Reshaping a nanobody against a RelE/ParE family toxin

The target is a bacterial type II toxin-antitoxin system RelE/ParE family toxin: MDILNSVEKKLDILNSVEKLDDLKSPPGNRLEALKGNLKGFHSIRINNQWRIIFQWQNGNVSKVQIIDYHD

The starting binder is a nanobody, numbered sequentially along its chain: QVQLVEYGGGSVQAGGYLRLSCVASGSSIGGEVVGWYRQAPGKERELVASIIGITSTKYADSVKGRFTISRDNAKNTVYLQMNSLKPEDTAVYYCAAVSLDRLSGPYWGQGTQVTVSS

Co-folded model of the target and the binder:
């Protein structure tokens, strides 16, 4: 699956959930609250190299970015 | 509304070069995932090159070493430099982008024809 398809599928998940904890499913998302310089962000996994990071406030996703986060 | 327009297609002899441009409007593509695809008659569309950020690129094996994807965020444009062109590179080339700001996509351009004569 190419990277555009993989990213699109994760964005669909982000766009569809009502609660942050809904992102724990599927478990492959590996939902994680980030620390340090990225405190306030959460991440979900795209593949072994890439994660989507975002802020979650009052049911809204914002500041969406893709970062290199090799497993 | 995100819109993508491809420029730079045309006809060249084998061994020649072309540079394609994908110009975006309605959203910045600086943070987006962008890919160039191609489709020859009777074949499925295939990913040729992709870019995330400025330096994270990936290429189909058939074009490695010959094609380079790059972006100029000031111009909201992604390029495909196509060198050492071969007749089998003949196809309609499309750019596509997934918007992180809109959580949506992919958005597609209309395509530009590339024809490489032997």
């Amino acid at each position: 699956m190419d990277i555009l398809n993989s990213v699109e599928k994760k964005l669909d998940i982000l766009n569809s959930v009502e609660k942050l904890d809904d992102l724990k499913s599927p478990p492959g998302n590996r939902l994680e609250a980030l620390k340090g310089n990225l405190k306030g962000f959460h991440s979900i996994r795209i593949n072994n190299q890439w994660r989507i990071i975002f802020q979650w406030q009052n049911g809204n996703v914002s500041k969406v970015q893709i970062i290199d986060y090799h497993d | 509304q995100v819109q993508l327009v491809e420029y730079g297609g045309g006809s060249v002899q084998a061994g020649g070069y072309l540079r394609l441009s994908c110009v975006a409007s309605g959203s910045s593509i600086g943070g987006e995932v962008v890919g160039w695809y191609r489709q020859a008659p009777g074949k499925e569309r295939e990913l040729v090159a992709s870019i995330i950020g400025i330096t994270s690129t990936k290429y189909a094996d058939s074009v490695k070493g010959r094609f380079t994807i790059s972006r100029d965020n000031a111009k909201n444009t992604v390029y495909l430099q196509m060198n050492s062109l071969k007749p089998e590179d003949t196809a309609v080339y499309y750019c596509a982008a997934v918007s992180l700001d809109r959580l949506s996509g992919p958005y597609w351009g209309q395509g530009t024809q590339v024809t490489v004569s032997s």

Every structure and binding outcome here comes from computation, not experiment.

If we introduce S50→T/I52→P/L100→V/G105→L, should the binder improve? Its I52 rests on target I3, W50 and I66, and its L100 on target L11, V64, Q65 and I66, while S50 and G105 make only glancing contact. No, expect a steep decline, with no reliable bound arrangement. Proline may distort the backbone and valine may fall short, but no single mutation can be blamed.

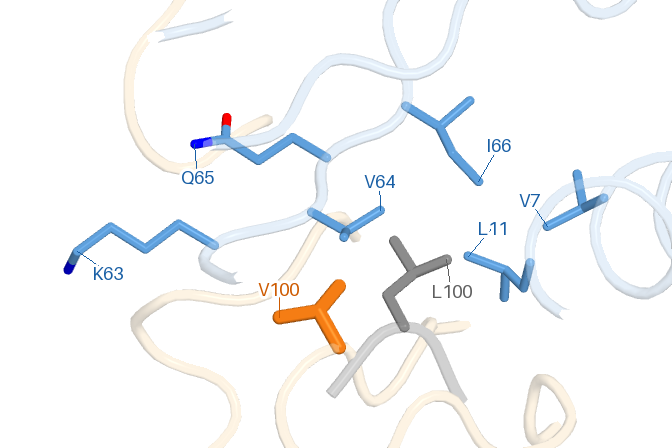
L100→V near target L11, V64, Q65 and I66, with the old side chain gray, the new one orange and target residues blue. In every panel, a dashed line is a polar contact in that particular model; some don't hold up in repeat predictions, and the text doesn't count them.

Which is predicted to bind more tightly, the working design or its G35→F/S56→Q/V98→K/S104→H mutant? Binder V98 sits against target L4 and V7, and S56 against target W50, while G35 and S104 hardly reach the target. The working design is predicted to win by far, and the mutant cannot be placed with confidence. Burying lysine's charge among nonpolar side chains is one plausible cost.

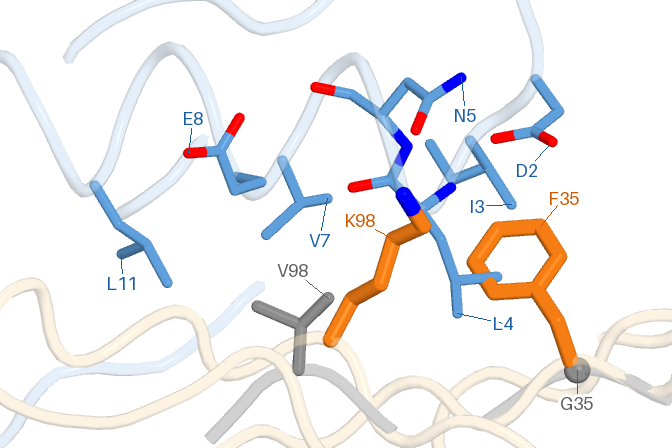
V98→K/G35→F, overlaid on the earlier pose near target L4 and V7.

Does G35→P/S99→G/L103→F/G105→R tighten or loosen the modelled complex? L103, in the binder's CDR3 loop, contacts target L11, N15 and V64, and the other three only brush the surface. It loosens the modelled complex greatly, leaving no dependable pose. Adding proline and moving glycines changes which shapes the backbone can adopt, which may unsettle the loops.

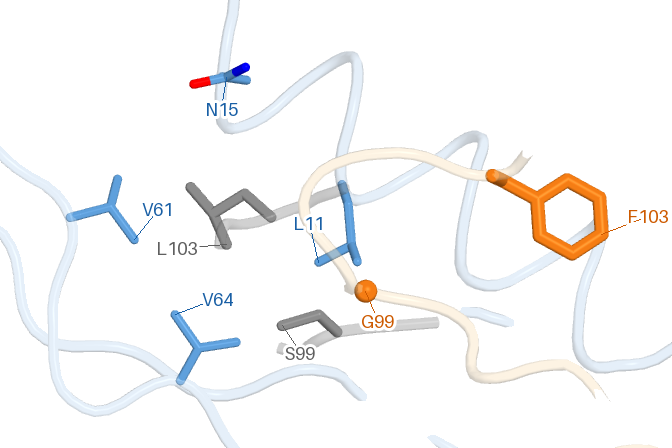
L103→F/S99→G, overlaid on the earlier pose near target L11, N15 and V64.

Should we expect a gain from S50→I alone, at a CDR2 serine that just grazes target I3? No, expect a decline. Isoleucine reaches target I3 and L4, and binder S56 gains a hydrogen bond to target W50, but binder V33 loses target I3. The branched side chain may displace its neighbours, so added contacts need not mean a better fit.

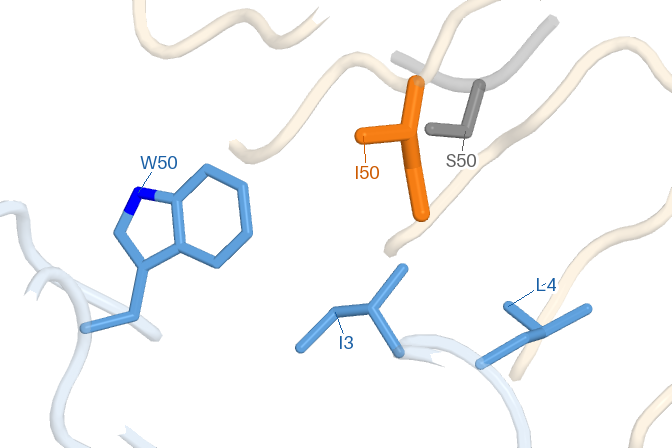
S50→I beside target I3, L4 and W50.

Which is expected to hold the target better, G35→D/S99→G/L100→F/L103→I or the working design? The two binder leucines together cover target L11, N15 and V64 through I66, whereas G35 and S99 scarcely touch. The prediction strongly favors the working design, and the mutant finds no convincing pose. Reshaping both leucines may spoil their fit, and aspartate would put a charge near target L4.

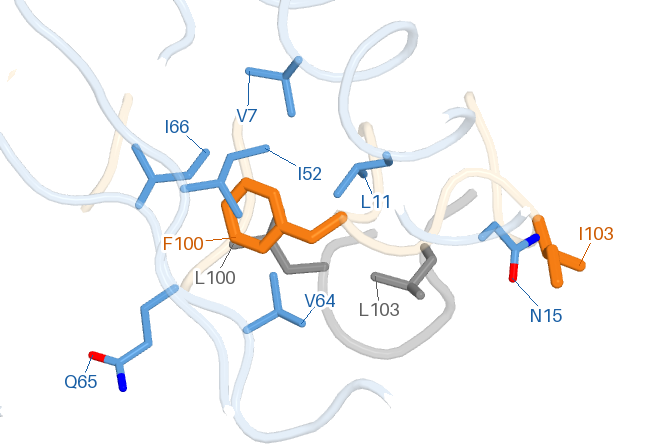
L100→F/L103→I, overlaid on the earlier pose near target L11, N15, V64 and I66.

In the model, does G35→Q/S50→Y/L100→I/P106→V strengthen or weaken binding? Binder P106 lies against target E8 and L100 along the target's V64 to I66 stretch, with G35 and S50 skimming target L4 and I3. It weakens predicted binding sharply, and the pose becomes uncertain. Large side chains at two small positions may crowd the interface.

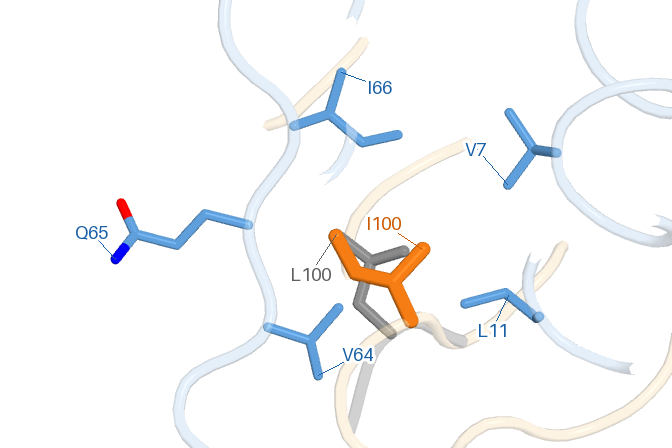
L100→I beside target L11, V64, Q65 and I66.

Would I52→V/S56→E/L103→I/G105→R improve the binder? Its I52 and S56 share target W50, its L103 meets target L11, N15 and V64, and its G105 grazes target E8. No, expect a large decline, with no trustworthy placement. Even conservative swaps alter reach and branching, though the two new charges could equally be responsible.

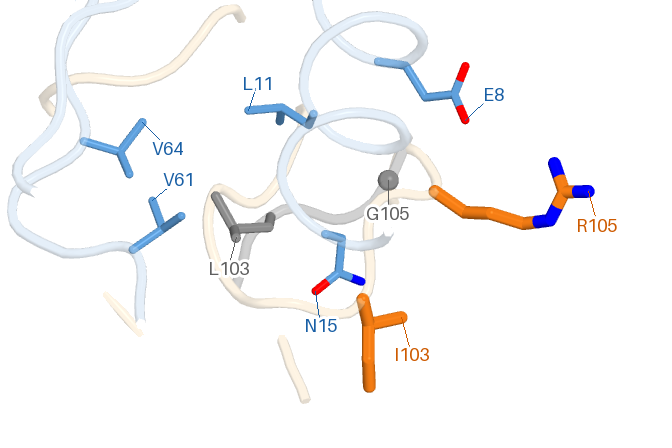
L103→I/G105→R, overlaid on the earlier pose near target E8, L11, N15 and V64.

Which has the tighter predicted binding, the S56→T mutant or the working design, whose CDR2 serine leans on target W50? The working design does, by prediction. Threonine keeps the tryptophan contact, but binder V33 loses target I3. The extra methyl group may nudge the binder out of position without finding a new partner.

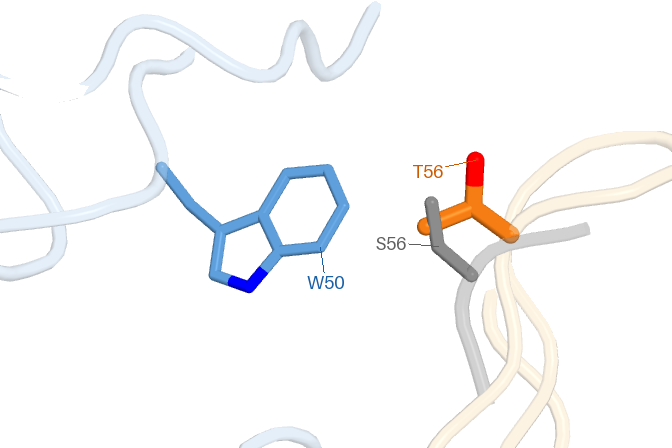
S56→T beside target W50.

Does A96→F, at a residue near the base of CDR3 that hardly reaches target L4, tighten or loosen the modelled complex? It is predicted to loosen it. Phenylalanine now presses on target L4, as do binder Y37 and W108, but binder V33 and V98 both lose that leucine. The ring seems to win its contact at the expense of existing packing.

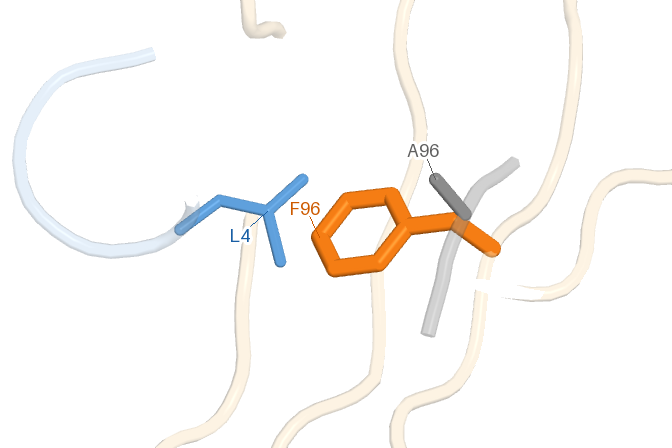
A96→F beside target L4.

If we introduce G105→N, where CDR3 passes lightly over target E8, should the binder improve? No, expect a severe decline, with no reliable pose from this one change. Glycine may allow a backbone turn or close approach that other residues cannot. That would also fit the earlier mutants carrying leucine or arginine here.

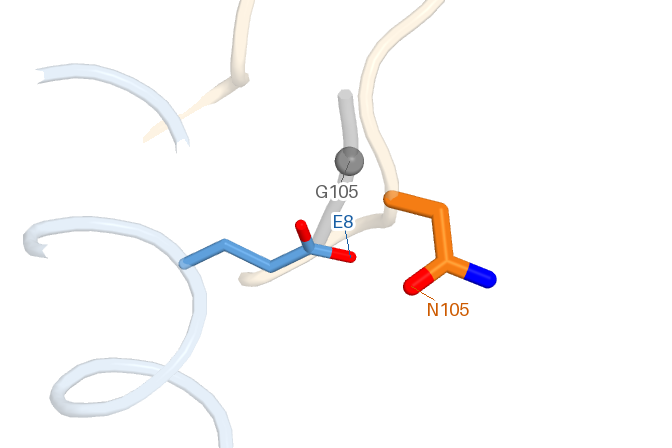
G105→N beside target E8.

Which is expected to grip more firmly, V33→E/I52→L/S56→F/S104→K or the working design? V33, in CDR1, nestles against target I3, L4 and V7, binder I52 and S56 meet target W50, and S104 brushes target L11. The working design is far ahead in the prediction, and the mutant has no settled placement. Glutamate facing a nonpolar patch is a likely contributor.

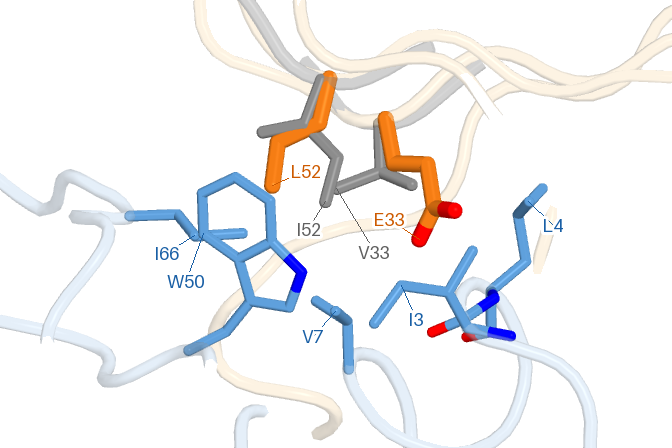
V33→E/I52→L, overlaid on the earlier pose near target I3, L4, V7, W50 and I66.

Does V34→F/I52→T/S56→T/P106→T tighten or loosen the computed complex? Binder V34 grazes target L4, I52 spans target I3, W50 and I66, S56 touches target W50, and P106 rests on target E8. It loosens the computed complex considerably. Binder T106 gains hydrogen bonds to target E8, but T52 keeps only target W50, and binder V33 loses target V7. The lost nonpolar packing probably outweighs the new bonds.

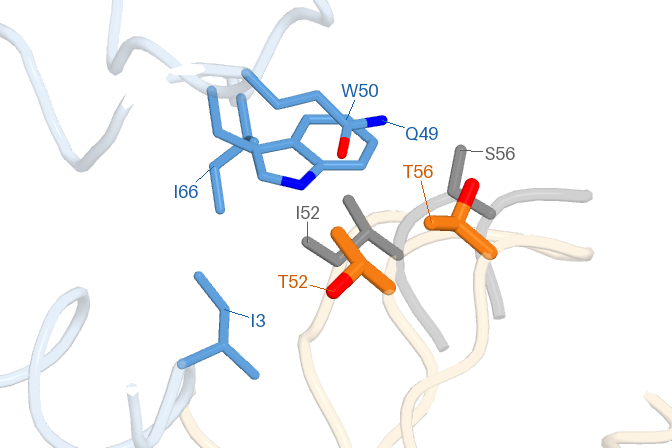
I52→T/S56→T near target I3, Q49, W50 and I66.

Should we expect S50→Q to help, replacing the binder serine that skims target I3? Yes, improvement is expected, and this mutant becomes the working design. Glutamine forms a hydrogen bond to target D2, and binder Y37 and P106 close onto target L4, although binder I52 loses target I66. Unlike isoleucine, this flexible side chain has a polar tip, which may explain why it suits a site within reach of aspartate.

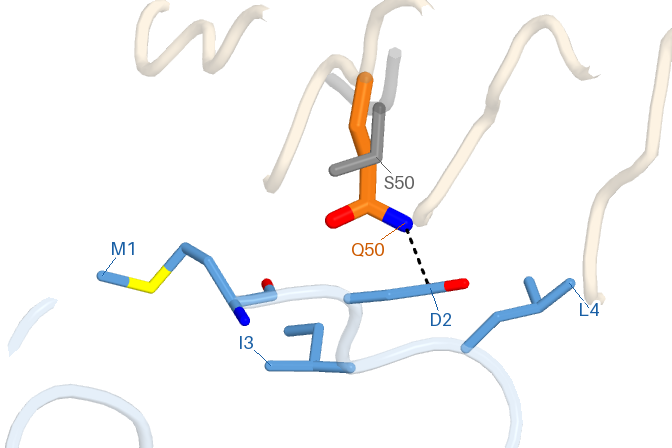
S50→Q beside target M1, D2, I3 and L4.

Which is expected to bind more tightly, the new working design or its Q50→S/K58→D/D101→R/P106→I mutant? Binder Q50 bonds to target D2, framework K58 touches target M1, P106 lies on target L4 and E8, and D101 has no steady partner. The mutant is predicted to, and it becomes the working design. Binder I106 covers target L4, N5 and E8, and framework L47 gains target L4. The restored serine gives up the bond to D2, and neither D58 nor R101 holds a steady contact. Broader packing by isoleucine is a plausible reason, but its effect is not isolated.

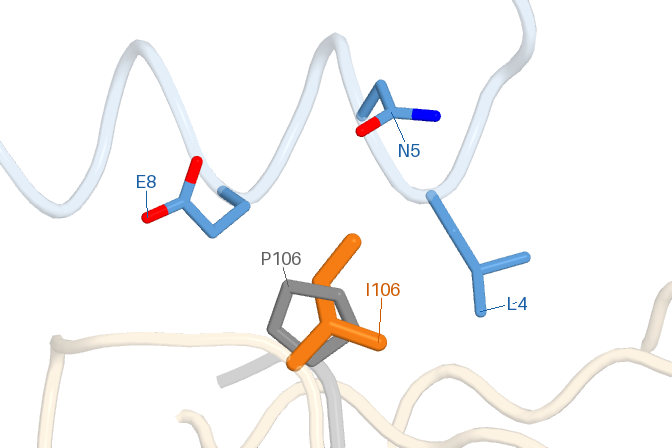
P106→I beside target L4, N5 and E8.

In the model, does I54→G/V98→I/R102→L/L103→M tighten or loosen the complex? Binder V98 now contacts target L4 and E8, and L103 target L11, N15 and V64, while I54 and R102 have no lasting contact. It tightens the modelled complex, and all four mutations carry forward. Binder I98 adds target V7. Binder M103 leaves target L11 but reaches L14, N15, V61 and V64, with a backbone hydrogen bond to N15. Binder I106 also gains a backbone hydrogen bond, to target E8. The longer nonpolar side chains may fill the surface better, while contacts reveal no role for G54 or L102.

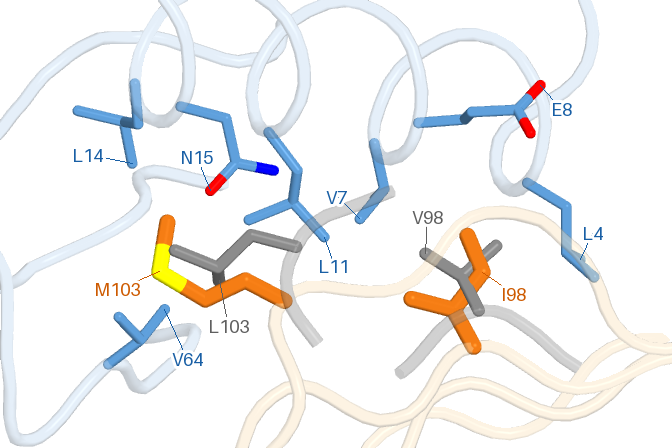
L103→M/V98→I near target L4, V7, E8, L14, N15 and V64.

If we introduce I52→Y, where the CDR2 isoleucine bridges target I3, W50 and I66, should the binder improve? No, expect a decline. Tyrosine hydrogen-bonds to target W50 and still lies against W50 and I66, but it loses I3. A flat ring may fit this nonpolar corner less well than isoleucine does.

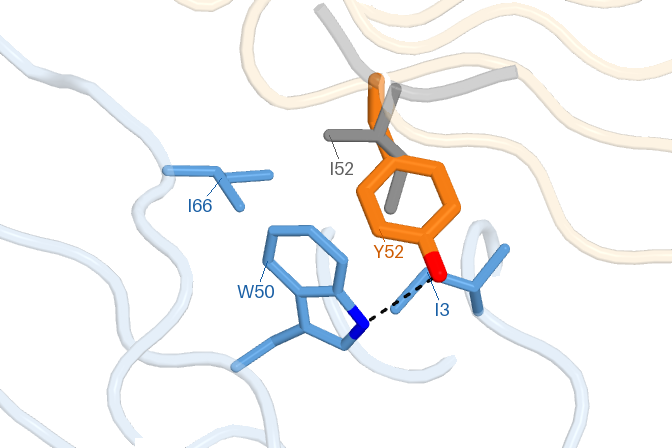
I52→Y beside target I3, W50 and I66.

Which has the stronger computed binding, the I98→V mutant or the working design, whose I98 touches target L4, V7 and E8? The working design does, in the prediction. Valine loses target V7, and binder I106 loses its backbone hydrogen bond to target E8, although binder L100 and M103 regain target L11. This lone reversal shows that isoleucine contributes here, probably through its extra reach.

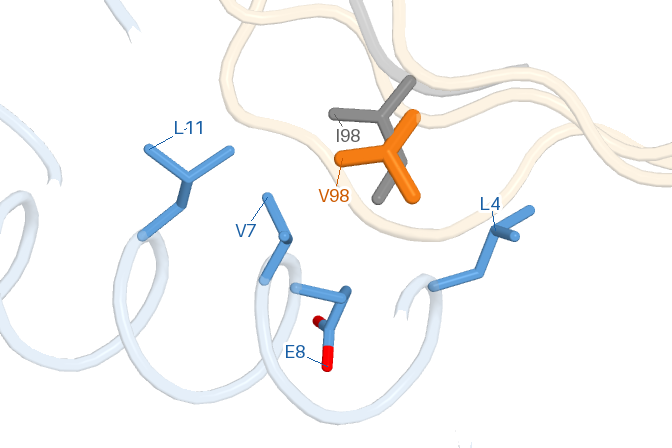
I98→V beside target L4, V7, E8 and L11.

The best design carries I54→G/K58→D/V98→I/D101→R/R102→L/L103→M/P106→I, has a confidently modelled interface and is predicted to bind far better than the start: QVQLVEYGGGSVQAGGYLRLSCVASGSSIGGEVVGWYRQAPGKERELVASIIGGTSTDYADSVKGRFTISRDNAKNTVYLQMNSLKPEDTAVYYCAAISLRLMSGIYWGQGTQVTVSS

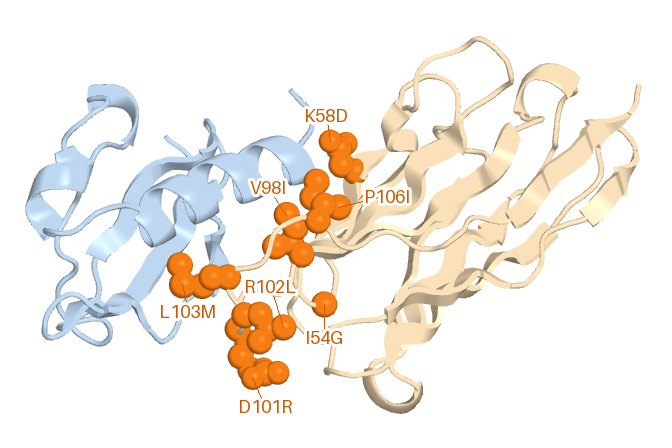
The whole final complex, with the target pale blue, the binder pale orange and side chains that differ from the start as orange spheres.

The predictions favor a binder that lays well-fitted aliphatic side chains along the target's helix and neighbouring strands. Binder V33, I98 and I106 together cover target L4, N5, V7 and E8, with isoleucine preferred to valine at 98. Framework Y37 and L47 meet target D2 and L4, the tyrosine adding a hydrogen bond to D2. Binder I52 bridges target I3, W50 and I66, with a small serine at 56 beside the tryptophan. Binder L100 follows target V64 through I66, and flexible M103 reaches target L14, N15, V61 and V64. At binder position 50, serine or glutamine is favored over isoleucine.

The predictions argue against replacing binder G105, putting phenylalanine at 96 or tyrosine at 52, and branching the side chain at 56. Charges at binder positions 33 and 98, and replacements for G35, also look risky, though they appear only alongside other mutations. Above all, avoid assuming that a new contact or hydrogen bond will repay the nonpolar packing it displaces.